# Side-chain swaps in a minibinder for a Pedobacter DUF4142 protein

The starting design is a helical minibinder of 85 residues, and its target is a DUF4142 domain-containing protein from Pedobacter.

Target sequence: MKKTVLFTLLLCGLGFSLLHANTPQTDSVKSNTPAYLSHEQYMAYTKASPLGMVLIAETNNYPSPKKALQYAQQLNLSSVQKMQITQILNEMTRKAKEMGNFILAQESKLNTLFKEQKINDGSLIFYTNKIGALQGELRNAYLKAHIATKKVFSAPQLQKYKQLAVVN

Starting binder sequence: MSEEEEREILKDAVRAQLSGILSEYSPELIEKSTNQVMEILESDKPEELHVDLMVPLALNGVDESVQKFVSTLVVQLLAAKAALE

The two are predicted to dock like this:
Amino acid sequence: MKKTVLFTLLLCGLGFSLLHANTPQTDSVKSNTPAYLSHEQYMAYTKASPLGMVLIAETNNYPSPKKALQYAQQLNLSSVQKMQITQILNEMTRKAKEMGNFILAQESKLNTLFKEQKINDGSLIFYTNKIGALQGELRNAYLKAHIATKKVFSAPQLQKYKQLAVVN
Amino acid sequence: MSEEEEREILKDAVRAQLSGILSEYSPELIEKSTNQVMEILESDKPEELHVDLMVPLALNGVDESVQKFVSTLVVQLLAAKAALE
Repeated sequence: MKKTVLFTLLLCGLGFSLLHANTPQTDSVKSNTPAYLSHEQYMAYTKASPLGMVLIAETNNYPSPKKALQYAQQLNLSSVQKMQITQILNEMTRKAKEMGNFILAQESKLNTLFKEQKINDGSLIFYTNKIGALQGELRNAYLKAHIATKKVFSAPQLQKYKQLAVVN
Repeated sequence: MSEEEEREILKDAVRAQLSGILSEYSPELIEKSTNQVMEILESDKPEELHVDLMVPLALNGVDESVQKFVSTLVVQLLAAKAALE
């Protein structure tokens, strides 16, 4: 009784400290797709959801870090393996959001040029080349995560993942 | 006050902290994380449960700096618990 009450009071004090000292700031994100992006593009650029970009890895038995963690119990992942794959997923997510934000900025500028009828051959090739290079970096970040995840698995785990992934 | 009522008061305080830290994320994630923190606080081997707290955060795309704030909260709560014992 007294210990729980005192613990709750200490938690209230910790709450004030955490709220004032190091509250992370995040931008508010509205869940809508700009008219000039497909759903697949929007998901890849904003949600770290690669969809078709990683099919080459998945069809060749390079496991997804996200699916590996979702299957963690069925794969009998150790705590060390869970930690390693979580780090892989975190780095992939960070890089994918960074590249996705750069792509969104370029798509927005390209959209403005079309909207204002100021597009020409020079600005078109500039933005399409820049977006293409950024899309390459984005896909690289996703595929790197699959390569790294495979290295964490044992051979039996990789075989089990293949069975789980065929079912869905 | 019963032990269950005291536990619920503590859980509500933990949920309030996590609602602030995870304010940009779903209520389902906040509740799952709250339950996992309570399990850690009630465990005699909290270090083994810490990885399992981090997995759902990573799966939901929680920013790594925000994940570290959740870890810091847990470390501070464990230290406060130890100081009361």

All structures and binding effects here are computed predictions, not measurements.

The binder meets two main surfaces. Its helices 1 and 4 hold the target's largely hydrophobic N-terminal helix: binder L10, L77, A80, K81 and L84 gather around target F7, while binder A13, Q17 and L77 cover target L11. At the second surface, binder helix 3 rests V51, V55 and L59 against a patch formed by target K66, L69, Q70 and K82. Polar links join binder E6 to target T4, binder D52 to target K82, and binder Q67 to target N90.

Each design is compared with the baseline, the best design so far. Residues belong to the binder unless marked as the target's.

## Design 1: V14I + G61E

The V14I + G61E substitution is predicted to reduce affinity sharply. In the baseline, V14 on helix 1 grazes target L11, and the backbone of loop residue G61 hydrogen-bonds to target K97. The variant cannot be placed reliably, so its contacts are unknown. Extra bulk at 14 or lost flexibility at 61 could be responsible, and neither swap is kept.

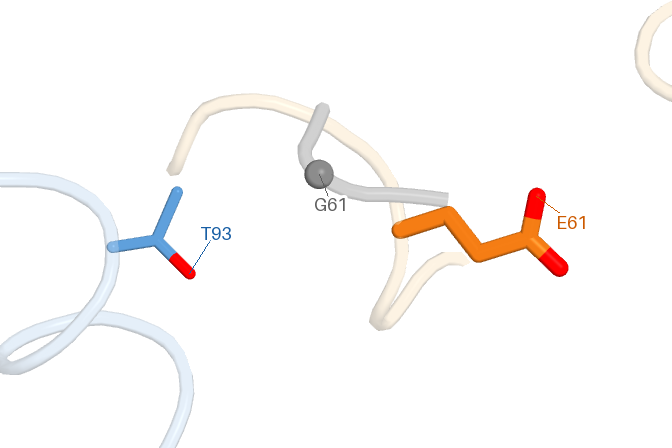
G61E is shown near target T93 with the variant laid onto the baseline pose, the old side chain in gray, the new in orange and the target in blue. Each close-up shows one of several predicted models, with close polar atoms joined by dashes; the text follows the consensus of the predictions, so the two can differ.

## Design 2: T72Q + L84Y

Once T72Q + L84Y is introduced, the binder is expected to become much weaker. Both positions lie on helix 4, where T72 brushes target L18 and L84 sits against target L6 and F7. A rigid tyrosine ring may fit that spot less well than leucine, but with no dependable pose the cause stays open. The baseline stands.

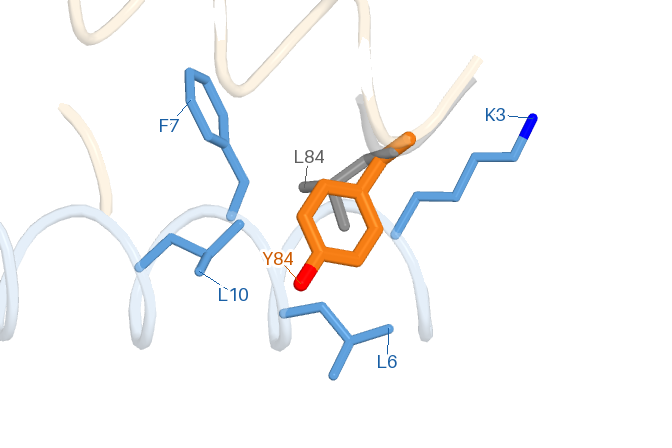
L84Y is overlaid on the baseline pose beside target K3, L6, F7 and L10.

## Design 3: T34V + E48S + A58V

The computed binding call for T34V + E48S + A58V is a large loss. T34 on helix 2 and E48 on helix 3 have no lasting target contact in the baseline, and A58 only just reaches target T86, L89 and N90. The variant finds no convincing pose and is dropped. These sparse contacts do not explain the loss.

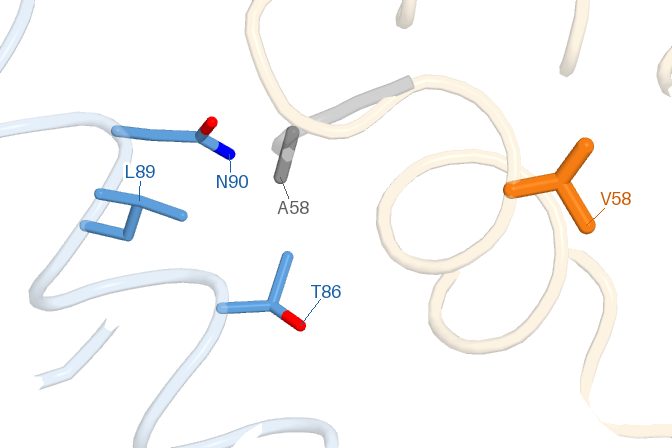
A58V is overlaid on the baseline pose beside target T86, L89 and N90.

## Design 4: E6K + I9L + D52A

The E6K + I9L + D52A substitution greatly reduces predicted affinity. On helix 1, E6 hydrogen-bonds to target T4 and I9 leans on target T8, while D52 on helix 3 forms a salt bridge with target K82. Lysine reverses the charge at 6, leucine changes the branching at 9, and alanine cannot pair with a charge. Any of these may contribute, and no reliable pose emerges. The baseline is unchanged.

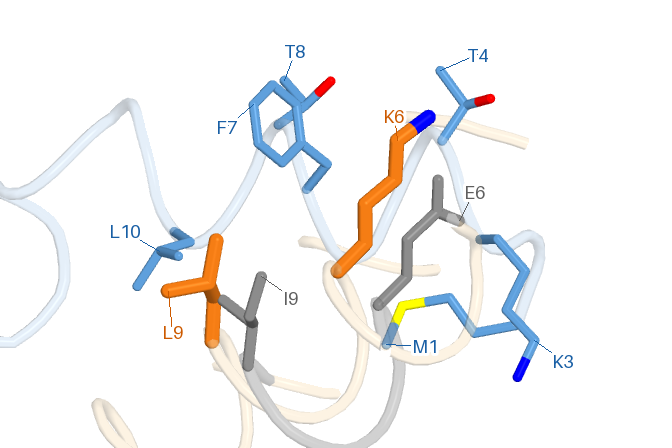
E6K and I9L are shown with target residues including T4, F7 and T8.

## Design 5: E48S + P56F

Once E48S + P56F is introduced, the binder is predicted to become far tighter. The direct changes on helix 3 are small: S48 grazes target S79, where glutamate had no steady partner, and neither proline nor phenylalanine at 56 holds a target contact. Nearby, V51 gains packing against target S79, and V55 against target K82. G61 gives up its bond to target K97, and Q76 loses its packing with target L14.

Proline lacks the backbone hydrogen that a regular helix needs, so its removal may let helix 3 seat better, although the two swaps are not separated here. Both enter the new baseline.

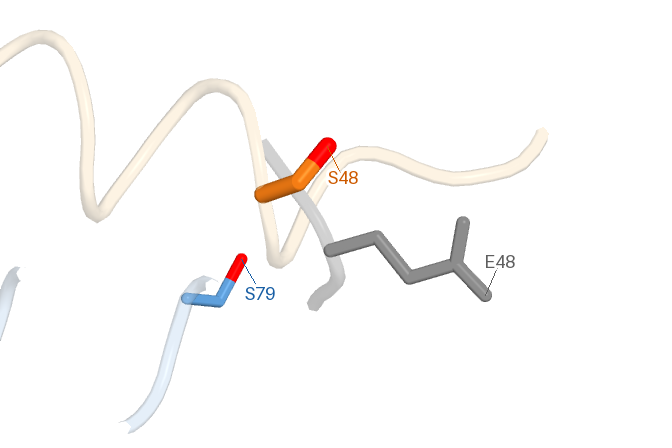
E48S is shown beside target S79.

## Design 6: M1H + F69P

The predicted binding call for M1H + F69P is essentially no change. The backbone hydrogen bond from M1 to target K2 disappears with histidine. On helix 4, F69 lies against target N22 and P24, whereas proline meets target A21. Neither original contact appears essential, and the baseline stays.

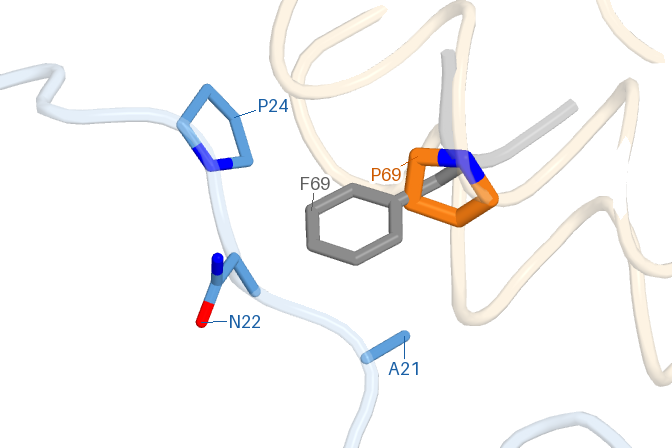
F69P is shown with target A21, N22 and P24.

## Design 7: V14W + Q67N

The V14W + Q67N substitution strongly reduces modelled affinity. Tryptophan loses valine's light touch on target L11, and asparagine, a methylene shorter than glutamine, loses the hydrogen bond to target N90. The binder shifts, bringing M54 onto target M83 while I9, E24 and F69 leave target T8, T26 and N22, respectively. Too much bulk at 14 and too little reach at 67 are both plausible causes. Neither swap is kept.

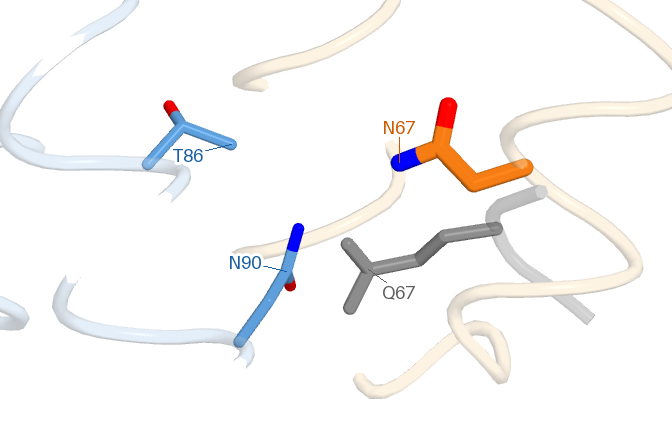
Q67N is shown with target T86 and N90.

## Design 8: L41V + V55I + F69Y

Once L41V + V55I + F69Y is introduced, predicted binding becomes much weaker. Position 41 on helix 2 still meets target F7, and position 55 still meets target L69 and K82. Tyrosine at 69 keeps target N22 and trades target P24 for L18.

Elsewhere, G61 and D63 engage target K97 and L84 reaches target K3, but I9 leaves target T8 and V51 leaves target S79 and K82. Isoleucine's extra carbon may lift the neighboring turn of helix 3, though the other swaps could also matter. The baseline holds.

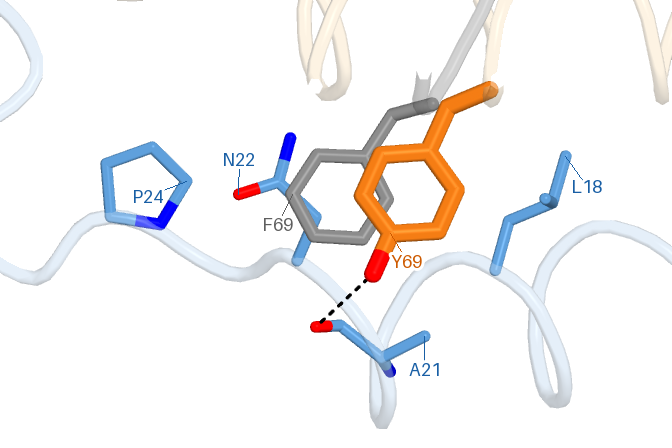
F69Y is shown with target L18, A21, N22 and P24.

## Design 9: A58V + F69L + Q76V

The computed binding call for A58V + F69L + Q76V is a gain. Valine at 58 settles against target T86 and L89, which alanine scarcely reached. On helix 4, V76 makes a hydrophobic contact with target L14, where glutamine only skimmed target L18 and L19. Leucine at 69 gives up the ring's contacts with target N22 and P24, and E64 gains a salt bridge to target R94.

Better nonpolar packing plausibly explains the gain, and all three swaps join the baseline. With E48S and A58V now both accepted, T34V becomes the likeliest suspect in design 3, though the background differs.

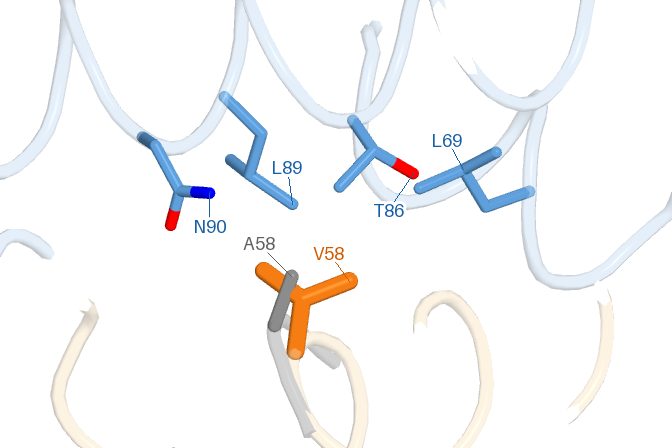
A58V is shown with target L69, T86, L89 and N90.

## Design 10: G61E + L69Q + V76Q

The G61E + L69Q + V76Q substitution is about neutral for predicted affinity. E61 forms a new salt bridge with target K66, but L59 loses its packing on that lysine. Q69 brushes target N22, and Q76 keeps only a faint touch on target L14. These changes may offset one another, and the baseline remains. Tolerance of G61E here casts some suspicion on V14I in design 1.

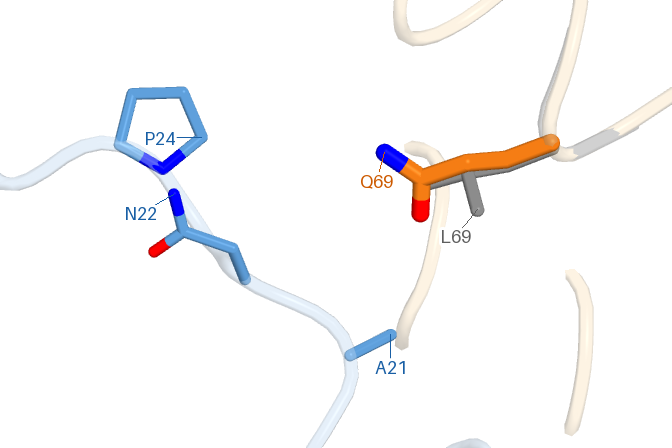
L69Q is shown with target A21, N22 and P24.

## Design 11: H50L + L84A

Once H50L + L84A is introduced, the binder is expected to be neither tighter nor weaker. Position 50 on helix 3 has no steady target contact with either side chain. Alanine at 84 no longer reaches target L6 and F7, and V51 loses target M83. Packing at the end of helix 4 therefore seems dispensable, but the swaps are not adopted.

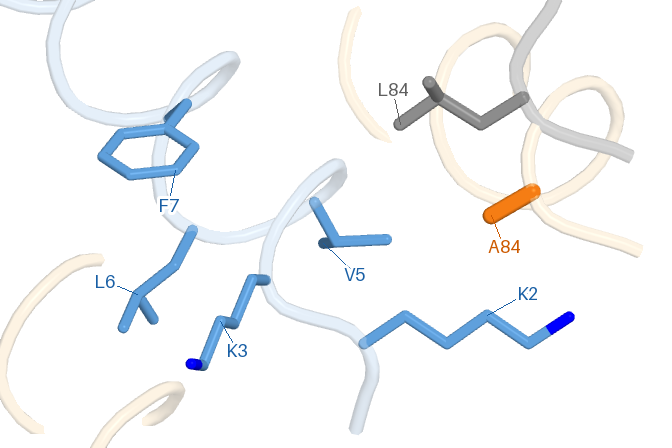
L84A is shown with target residues including K3, L6 and F7.

## Design 12: A13S + S48R + V55I

The predicted binding call for A13S + S48R + V55I is a large loss. Alanine at 13 sits against target L11, whereas the more polar serine only skims target T8, L11 and C12. R48 grazes target S79 as serine did. I55 retains target L69 and K82, yet V51 loses target S79, as in design 8. That repetition suggests isoleucine fits poorly, although a hydroxyl beside target L11 could also be costly. The design is discarded.

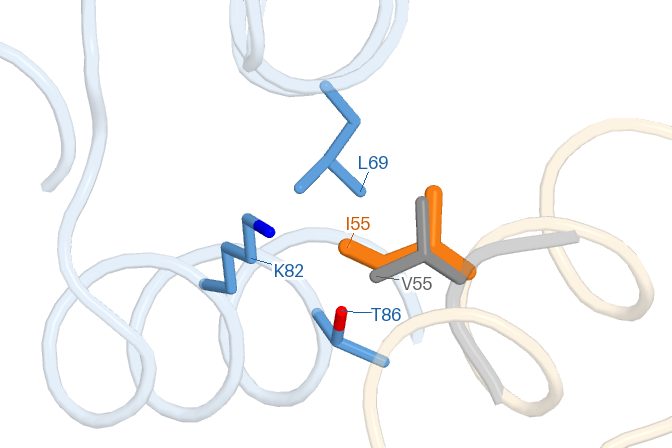
V55I is shown with target L69, K82 and T86.

## Design 13: L69Q + V76Q + L84A

The L69Q + V76Q + L84A substitution is roughly neutral for computed affinity. Q69 picks up target H20, Q76 maintains packing with target L14, and A84 keeps only a slight contact with target L6. The binder shifts, separating L59 from target K66 and L77 from target L11. These helix 4 positions again appear permissive, and the baseline is retained.

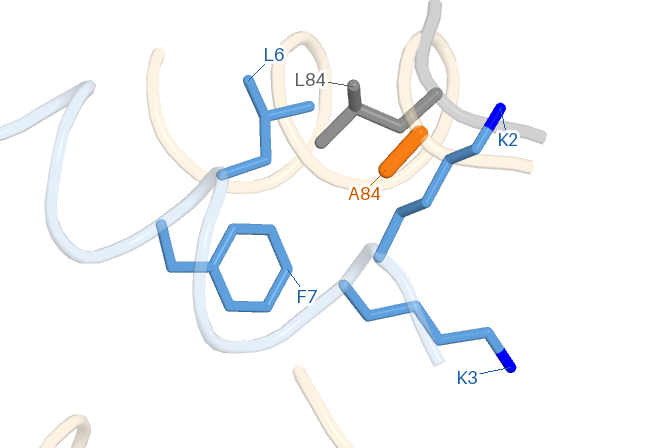
L84A is shown with target K2, K3, L6 and F7.

## Design 14: E6F + L59D

Once E6F + L59D is introduced, the binder is predicted to become far weaker. Phenylalanine cannot make glutamate's hydrogen bond to target T4. Aspartate puts a short, charged group where leucine lay across target K66, L69 and Q70, and burying that charge could be costly even near a lysine. Without a trustworthy pose, neither explanation can be singled out. The baseline stands.

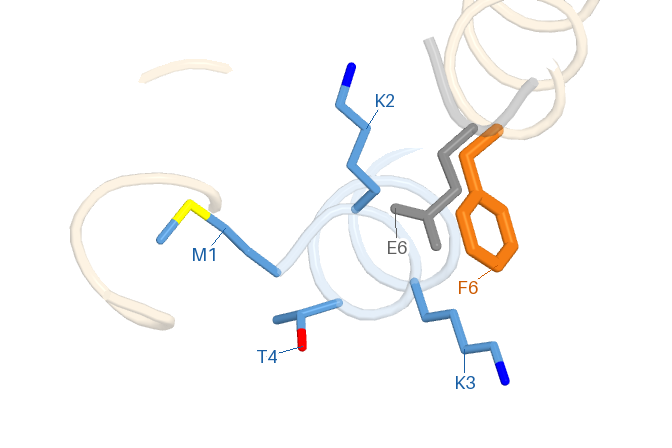
E6F is shown with target M1, K2, K3 and T4.

## Design 15: V76Q + A80V + E85R

The modelled binding call for V76Q + A80V + E85R is no appreciable change. Q76 still lies against target L14. Valine at 80 keeps target F7 and adds target L10, while arginine at the C-terminus loses glutamate's glancing contact with target K3. The added hydrophobic contact brings no net benefit in this combination, so the baseline stays.

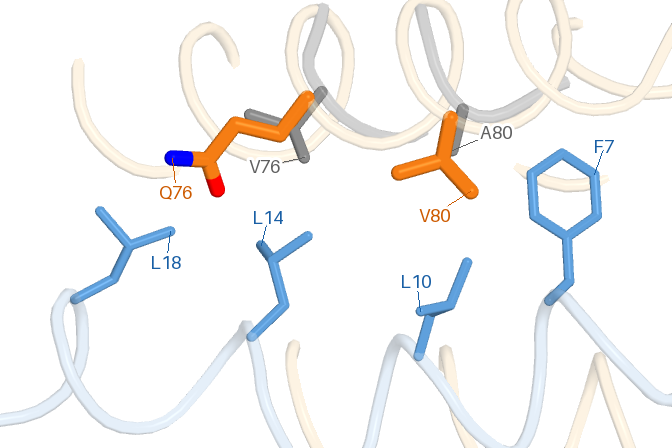
A80V and V76Q are shown with target F7, L10, L14 and L18.

## Design 16: E6L + L77F + E85R

The E6L + L77F + E85R substitution is about neutral for predicted affinity. Leucine at 6 trades the hydrogen bond to target T4 for packing against target K3 and L6. Position 77 moves from target F7 and L11 to target L9, C12 and G13, and R85 has no steady partner.

The pose shifts: M1 and E3 engage target K3 and I9 meets target L10, while binder L10 leaves target F7 and both A13 and Q17 leave target L11. The target's hydrophobic helix seems to allow another, comparable grip. The swaps are not kept.

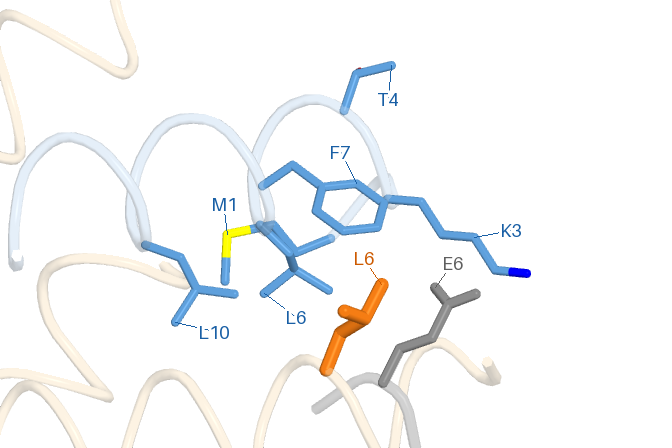
E6L is shown with target residues including K3, T4 and L6.

## The resulting binder

Design 9 is the best overall. It carries E48S + P56F + A58V + F69L + Q76V and is predicted to bind far better than the start, with a confidently modelled interface.

Final binder sequence: MSEEEEREILKDAVRAQLSGILSEYSPELIEKSTNQVMEILESDKPESLHVDLMVFLVLNGVDESVQKLVSTLVVVLLAAKAALE

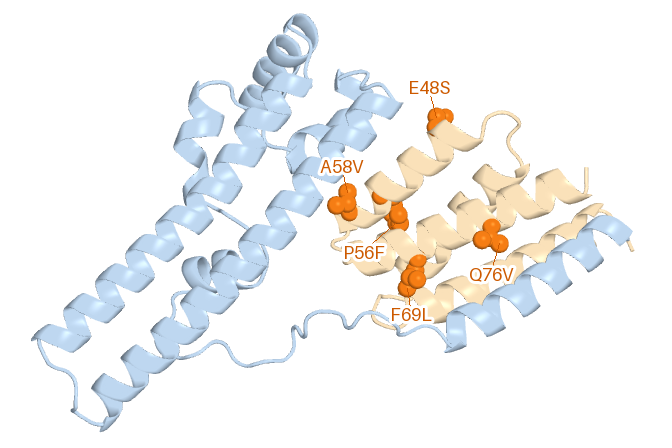
The whole final complex shows the target in pale blue and the binder in pale orange, with side chains that differ from the start as orange spheres.

## What the target wants from a binder

The predictions favor a mostly nonpolar cradle for the target's N-terminal helix. Binder L10, L41, L77, A80 and K81 surround target F7, binder A13 and V14 meet target L11, and Q17 hydrogen-bonds to the backbone of target L11 and G15. Positions 69, 76 and 84 accept varied side chains.

On helix 3, they favor aliphatic side chains of matched size: V51 against target S79, K82 and M83, V55 against target L69 and K82, V58 against target T86 and L89, and L59 across target K66, L69 and Q70. Serine at 48 and phenylalanine in place of proline at 56 are favored as a pair. Around this patch, acidic D52 and E64 pair with target K82 and R94, and the amide of Q67 reaches target N90.

The predictions argue against larger side chains at 14 or 55, a polar group at 13, a charge at 59, a shorter amide at 67 and removal of the acid at 52. Each appears only alongside other swaps, so these cautions remain inferences.